Designing a nanobody against rubrerythrin

The target is rubrerythrin from Methanopyrus, possibly a single domain of it: MPGLEEHLERWFKNESEAVTVYRTLAGLAEEAGMSEVAETFRKIADEELRHAAIVARIAGKLSEDIRAEVERLAEREAQAAELRRNVIEEYGDEMSEDVRAYLISTAHDEERHTKMLRNLLKRLE

The starting nanobody, numbered sequentially like the target: QVQLQESGGGLVQAGGSLRLSCAVSGSVSGINSMGWYRQAPGKQREFVASIDSDGTTLYRDSVKGRFTISRDNAKNTVYLQMNSLKPEDTAVYYCNAIRRSGNIFRRAKSYWGQGTQVTVSS

Co-folded model of the target and the binder:
């Protein structure tokens, strides 16, 4: 029988997916001019995000060694930025301008996050 | 709406340098990144470099260390400094600007310049 750990993992996954669903619905509702509906979806998404964070703590998905986590995340962000760039180069002719734009935007964000996290490492020394 | 004007292309010997400029005019609100692409005859257009509004940069691996993208926000102009040029850098270079709304569920718009020829002779 799955134990508590497997239940917590499923719970974290469900909360994380709910956040994405409600944020996506909020964006779609805003695009359709349904401002009140979008606001409701955003409020629910914020609550689901808080639930996901609580479950992440309970399920031990982050270590208490903050410096180690920051170092790991900095490397992960740097690798992600490189991956986005490679996808653009490899599949650029196959993607819409919209997809290309958001891949570039995401890669820039990931480069900025890498710098921010590396600066935090210096402050945590 | 948004107009892009490239300049700075030309003929240069291998090992030389050129600086491309791209001036952006029109409705510049919401332009969140600008970049350079290039296309050689018979090849597909390829990414060269990009810079966003925060100043982070992205480069194609084959140009890292040789090319530098930069921008002047006051002039709405983006530059590509190309050093240590090689014959394989020969292409038409296109400026690209991307407008993105704060709502990621709205489609991004992309604007292209007419291109400027860069020819690197051996």
């Amino acid at each position: 029988m799955p134990g508590l750990e497997e239940h917590l993992e499923r719970w974290f996954k469900n909360e994380s997916e709910a956040v994405t669903v409600y944020r996506t619905l909020a964006g779609l509702a805003e695009e359709a001019g349904m401002s009140e509906v979008a606001e409701t979806f955003r409020k629910i998404a914020d609550e689901e995000l808080r639930h996901a964070a609580i479950v992440a703590r309970i399920a031990g998905k982050l270590s208490e060694d903050i410096r180690a986590e920051v170092e790991r995340l900095a490397e992960r962000e740097a690798q992600a930025a490189e991956l986005r760039r490679n996808v653009i180069e490899e599949y650029g002719d196959e993607m819409s301008e919209d997809v290309r734009a958001y891949l570039i935007s995401t890669a820039h964000d990931e480069e900025r996050h890498t710098k921010m996290l590396r600066n935090l490492l210096k402050r945590l020394e | 709406q948004v107009q892009l004007q490239e300049s700075g292309g030309g003929l240069v010997q291998a090992g030389g340098s050129l600086r491309l400029s791209c001036a952006v005019s029109g409705s510049v609100s919401g332009i969140n990144s600008m970049g350079w692409y290039r296309q050689a005859p018979g090849k597909q257009r390829e990414f060269v470099a990009s810079i966003d509004s925060d100043g982070t940069t992205l480069y194609r691996d084959s140009v890292k260390g040789r090319f530098t993208i930069s921008r002047d926000n006051a002039k709405n102009t983006v530059y590509l400094q190309m050093n240590s040029l090689k014959p394989e850098d020969t292409a038409v270079y296109y400026c690209n600007a991307i407008r993105r709304s704060g709502n990621i569920f709205r489609r991004a718009k992309s604007y292209w310049g007419q291109g400027t020829q860069v020819t690197v002779s051996s």

Every structure and outcome here is a computer prediction, and none has been measured in the laboratory.

Q: The first candidate has histidine in place of Phe105 and aspartate in place of Ser110, both in CDR3. Phe105 rests on target Thr24 and Gly27, and Ser110 hydrogen-bonds to target Glu97 and Arg100. What happens?

A: Predicted affinity holds level, so the starting design remains the parent. Histidine lies against target Gly27 and Leu28, hydrogen-bonding to the Gly27 backbone. Aspartate forms a salt bridge with target Arg100, a gain that the like charge of Glu97 may cancel.

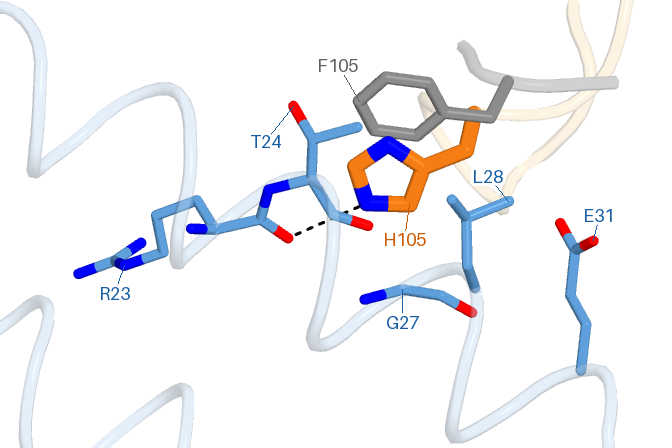
Histidine in place of Phe105 near target Thr24, Gly27 and Leu28, with the old side chain gray, the new one orange and target residues blue. Throughout, dashed lines are the polar contacts of just the one model drawn; some don't hold up in repeat predictions, and the text doesn't count them.

Q: In CDR2, Leu58 sits against target Ala107 and His108. What about methionine in its place?

A: The prediction hardly moves, and the parent stays. Methionine keeps those contacts and reaches target Ile104, so one flexible hydrophobic chain seems to serve as well as the other.

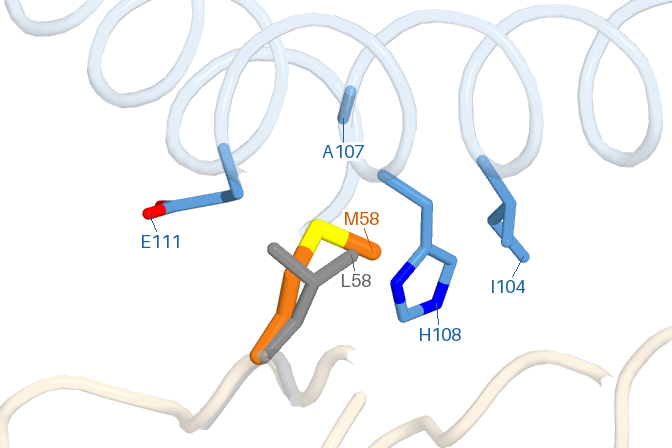
Methionine in place of Leu58, with target Ile104, Ala107 and His108.

Q: Ser50 in CDR2 hydrogen-bonds to target His108, and Asn96 in CDR3 to target Arg100. What if we put asparagine in place of Ser50 and glutamine in place of Asn96?

A: Predicted affinity is about the same, and neither is kept. Asparagine preserves the His108 bond and meets target Ile104. Glutamine loses the Arg100 bond, which may therefore be dispensable.

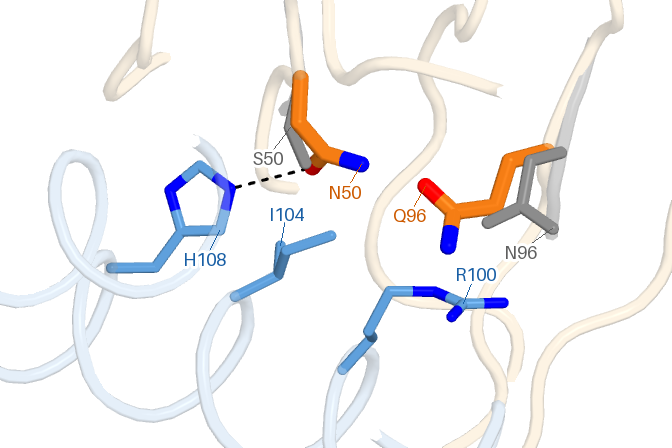
Asparagine in place of Ser50 and glutamine in place of Asn96, with target Arg100, Ile104 and His108.

Q: Now take arginine in place of Ile51, phenylalanine in place of Ile104 and lysine in place of Ser110. Ile51 only grazes target His108, the binder's Ile104 contacts target Tyr102, and Ser110 bonds to target Glu97 and Arg100. How does this fare?

A: Predicted affinity falls sharply, and the candidate is dropped. It has no reliable modelled position on the target. Lysine might be repelled by target Arg100, but any of the mutations could be responsible.

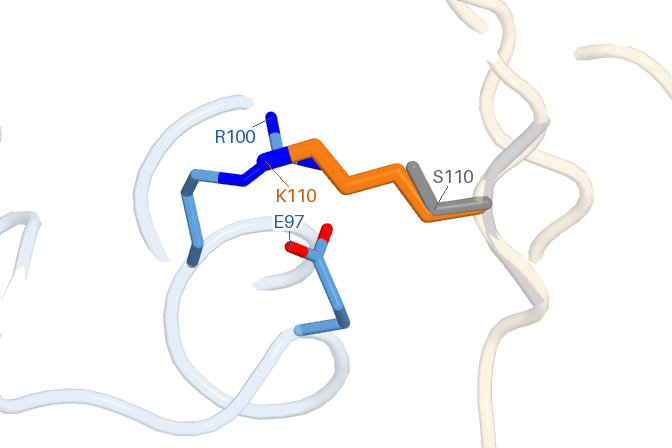
Lysine in place of Ser110, laid onto the parent's pose beside target Glu97 and Arg100.

Q: Ser50, Leu58 and Asn96 contact target His108, Ala107 and Arg100 between them. What follows from glycine in place of Ser50 and phenylalanine in place of both Leu58 and Asn96?

A: This candidate is predicted to bind far more weakly and is set aside. Its placement is uncertain. Glycine cannot make the side-chain bond to His108, and the rings may crowd the interface, though these effects cannot be separated.

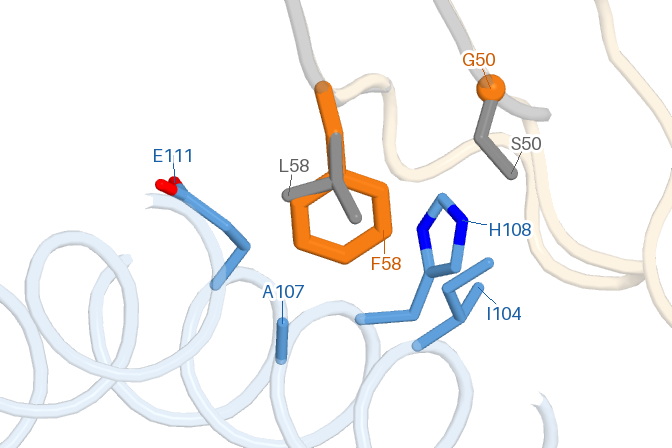
Phenylalanine in place of Leu58 and glycine in place of Ser50, laid onto the parent's pose near target Ile104, Ala107 and His108.

Q: Asp52 in CDR2 touches target His108 and forms a salt bridge with Arg112, while Phe105 covers target Thr24 and Gly27. What about tyrosine in place of Asp52 and asparagine in place of Phe105?

A: There is a steep fall in predicted affinity, so the parent stands. No trustworthy complex emerges. Tyrosine may be too bulky at 52, or position 105 may need the ring that phenylalanine and histidine share.

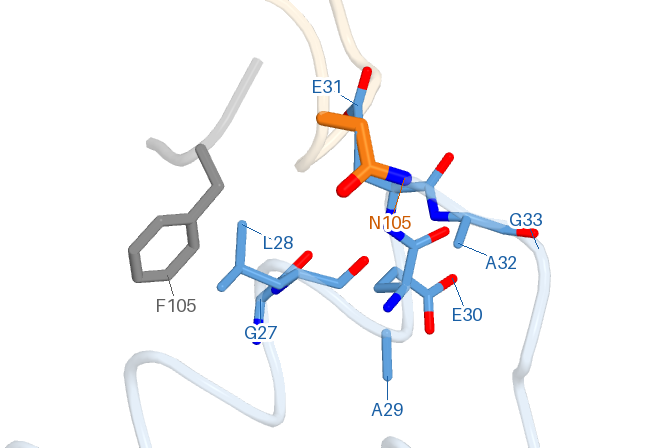
Asparagine in place of Phe105, laid onto the parent's pose near target Gly27, Leu28 and Glu31.

Q: In CDR3, Ile104 and Arg106 make backbone hydrogen bonds with target Tyr102, Arg106 also pairs with target Glu31, and the Ala108 backbone bonds to target Asp98. What do valine in place of Ile104, serine in place of Arg106 and leucine in place of Ala108 do?

A: Predicted affinity rises, and this candidate becomes the parent. Valine meets target Gly27 and leucine meets target Ala101. Serine makes no lasting contact, but the binder's Arg107 takes over the Glu31 salt bridge. The loop seems to resettle with better hydrophobic packing, a gain that belongs to the mutations jointly.

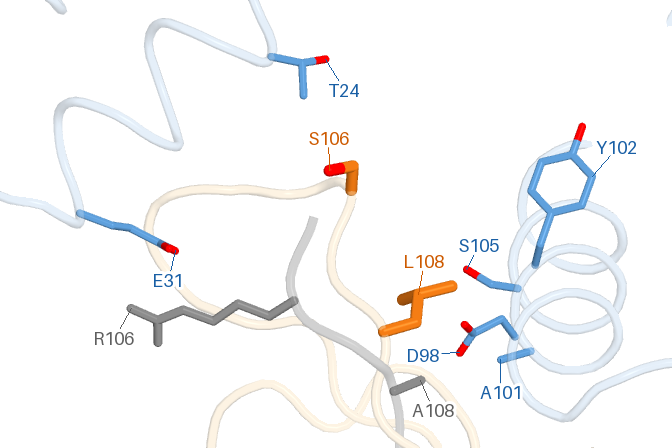
Leucine in place of Ala108 and serine in place of Arg106, with target Glu31, Asp98, Ala101 and Tyr102.

Q: Met34 in CDR1 has no stable contact with the target. Does leucine in its place matter?

A: The candidate is predicted to bind more tightly and is the new parent. Leucine also stays clear of the target, though a backbone hydrogen bond appears between framework Arg45 and target Asp93. The contacts do not really explain the gain, which may come from packing inside the nanobody.

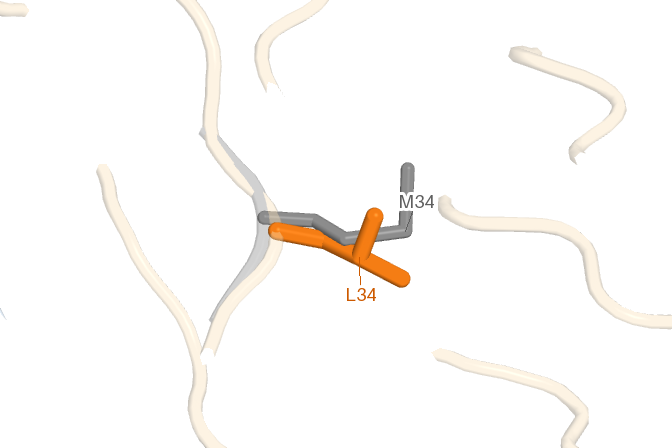
Leucine in place of Met34, with no target residue near enough to draw.

Q: Thr56 in CDR2 hydrogen-bonds to target His108 and leans on Arg112. What about serine in its place?

A: Predicted affinity is essentially unchanged, and threonine stays. Serine keeps the hydrogen bonding, suggesting that the hydroxyl matters more than the methyl group.

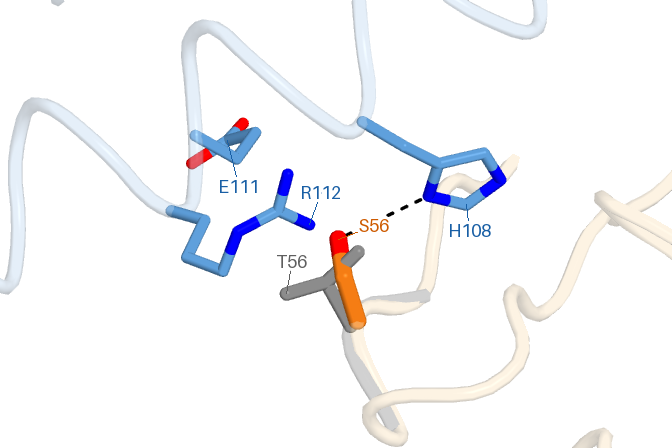
Serine in place of Thr56, with target His108, Glu111 and Arg112.

Q: Consider glycine in place of Ser33, glutamate in place of Val104 and tyrosine in place of Arg107. Ser33 brushes target Ile104 and His108, Val104 brushes target Arg23 and Gly27, and Arg107 pairs with target Glu31. What is the result?

A: Predicted affinity falls, and the parent is retained. Glutamate gains a salt bridge to target Arg23, but glycine and tyrosine make no lasting contact, and hydrogen bonds to target Arg100 and His108 disappear elsewhere. The new charge pair apparently cannot cover the losses.

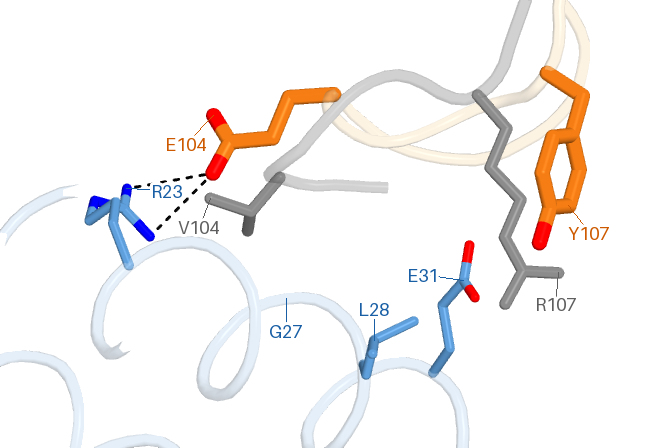
Tyrosine in place of Arg107 and glutamate in place of Val104, with target Arg23, Gly27 and Glu31.

Q: Asp52 touches target His108 and pairs with Arg112, but now also lies near target Asp109. Asn96 bonds to target Arg100. What if we put asparagine in place of Asp52 and alanine in place of Asn96?

A: The candidate is predicted to bind about as tightly as the parent, which stays. Asparagine keeps the His108 contact while shedding both attraction and repulsion, perhaps an even trade. Alanine gives up the Arg100 bond, again at little apparent cost.

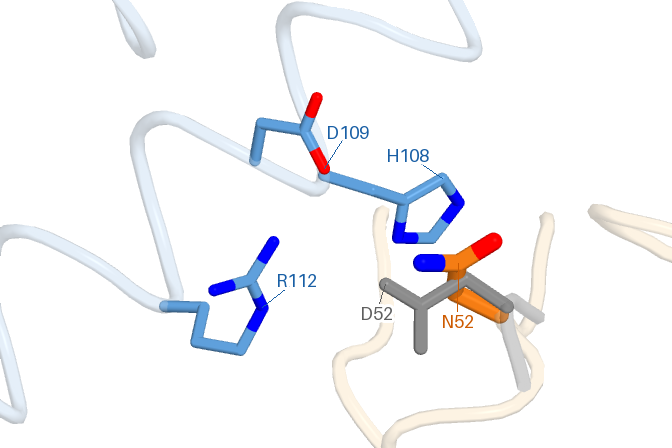
Asparagine in place of Asp52, with target His108, Asp109 and Arg112.

Q: Leu58 lies on target Ala107 and His108, Asn96 bonds to target Arg100, and Arg107 pairs with target Glu31. What comes of serine in place of Leu58, tryptophan in place of Asn96 and histidine in place of Arg107?

A: Much weaker binding is predicted, and the candidate is discarded. It finds no dependable position. Both candidates with a ring at 96 fare badly, unlike those with glutamine or alanine, which suggests crowding. Both also replace Leu58, however, so the cause stays open.

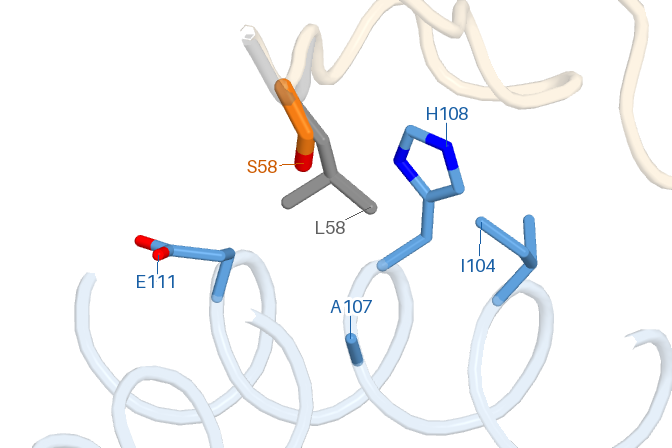
Serine in place of Leu58, laid onto the parent's pose near target Ile104, Ala107 and His108.

Q: Asn32 in CDR1 hydrogen-bonds to target Ser105, and Asp52 sits by target His108, Asp109 and Arg112. What about aspartate in place of Asn32 and serine in place of Asp52?

A: Predicted affinity rises, and both mutations pass into the parent. Aspartate keeps the Ser105 bond, and serine still touches His108. Asparagine at 52 also removed the charge without a gain, so serine's small size or the new charge at 32 may be what helps.

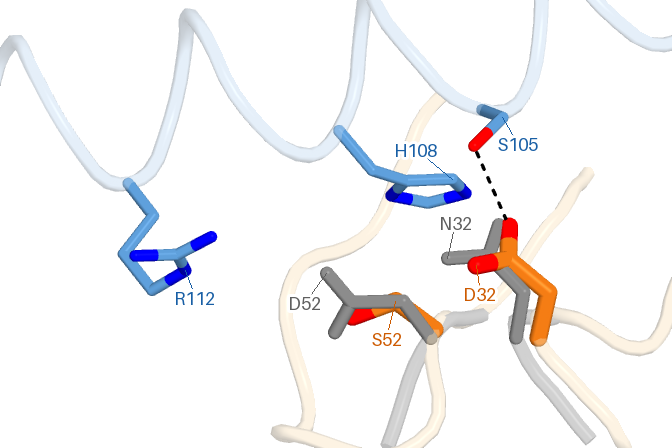
Serine in place of Asp52 and aspartate in place of Asn32, with target Ser105, His108 and Arg112.

Q: Ser50 touches target Ile104 and bonds to His108, and Leu108 rests on target Ala101. How do threonine in place of Ser50 and phenylalanine in place of Leu108 fare?

A: Tighter binding is predicted, making this the parent. Threonine keeps serine's contacts, while phenylalanine spreads across target Ala101, Tyr102 and Ser105. Nearby, the binder's Val104 gains a backbone bond to target Glu31, and Phe105 meets target Leu28. Broader packing is the likely reason, though neither mutation is tried alone.

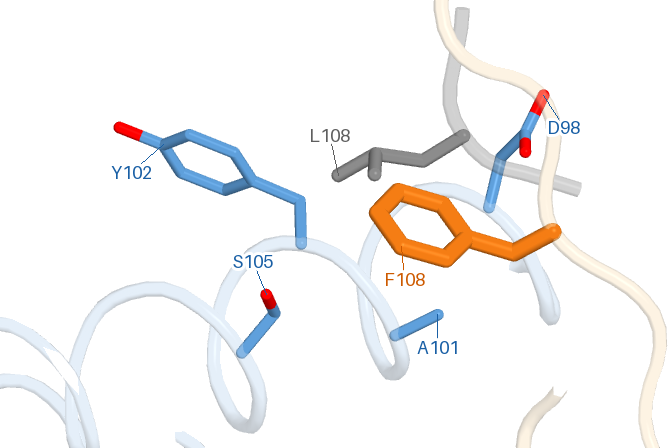
Phenylalanine in place of Leu108, with target Ala101, Tyr102 and Ser105.

Q: Asp32 hydrogen-bonds to target Ser105. What does leucine in its place do?

A: Predicted affinity falls a long way, and aspartate stays. Leucine is similar in size but its side chain cannot hydrogen-bond, and it only skims Ser105. Contacts gained elsewhere do not compensate, so this position appears to need a polar group.

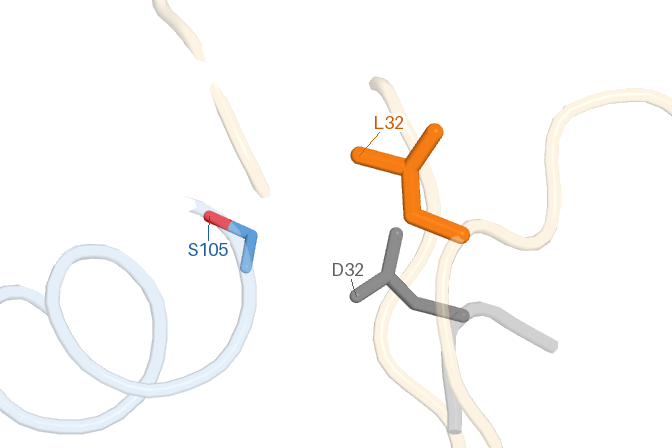
Leucine in place of Asp32, with target Ser105.

The best design carries Asp32, Leu34, Thr50, Ser52, Val104, Ser106 and Phe108, and is predicted to bind far more tightly than the start, with a confidently modelled interface: QVQLQESGGGLVQAGGSLRLSCAVSGSVSGIDSLGWYRQAPGKQREFVATISSDGTTLYRDSVKGRFTISRDNAKNTVYLQMNSLKPEDTAVYYCNAIRRSGNVFSRFKSYWGQGTQVTVSS

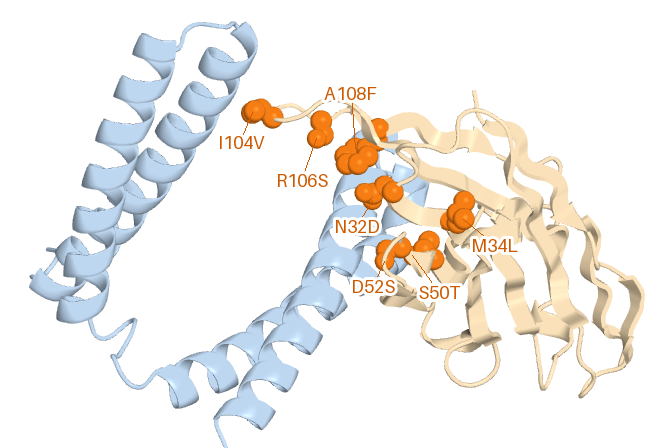
The final complex, with the target pale blue, the binder pale orange and the side chains that differ from the start as orange spheres.

What does this target want? The predictions favor hydrophobic CDR3 side chains on its helices: Ile98 on target Ala101 and Ile104, a broad ring at 108 over target Ala101, Tyr102 and Ser105, and valine at 104 with a ring at 105 near target Leu28. They favor a hydrogen-bonding side chain at 32 for target Ser105, small polar residues at 50, 52 and 56 around target His108, and leucine or methionine at 58. Leucine at 34 is favored without touching the target. The modelled interface also retains binder Asp54 with target Arg112, binder Tyr37 and Ser110 with target Arg100, and framework contacts with target Glu89.

The clearest thing to avoid is a hydrophobic replacement such as leucine at 32. The predictions also disfavor aromatic rings at 52, 58 or 96, lysine at 110 and the replacement of Arg107, though each of these appears only alongside other mutations.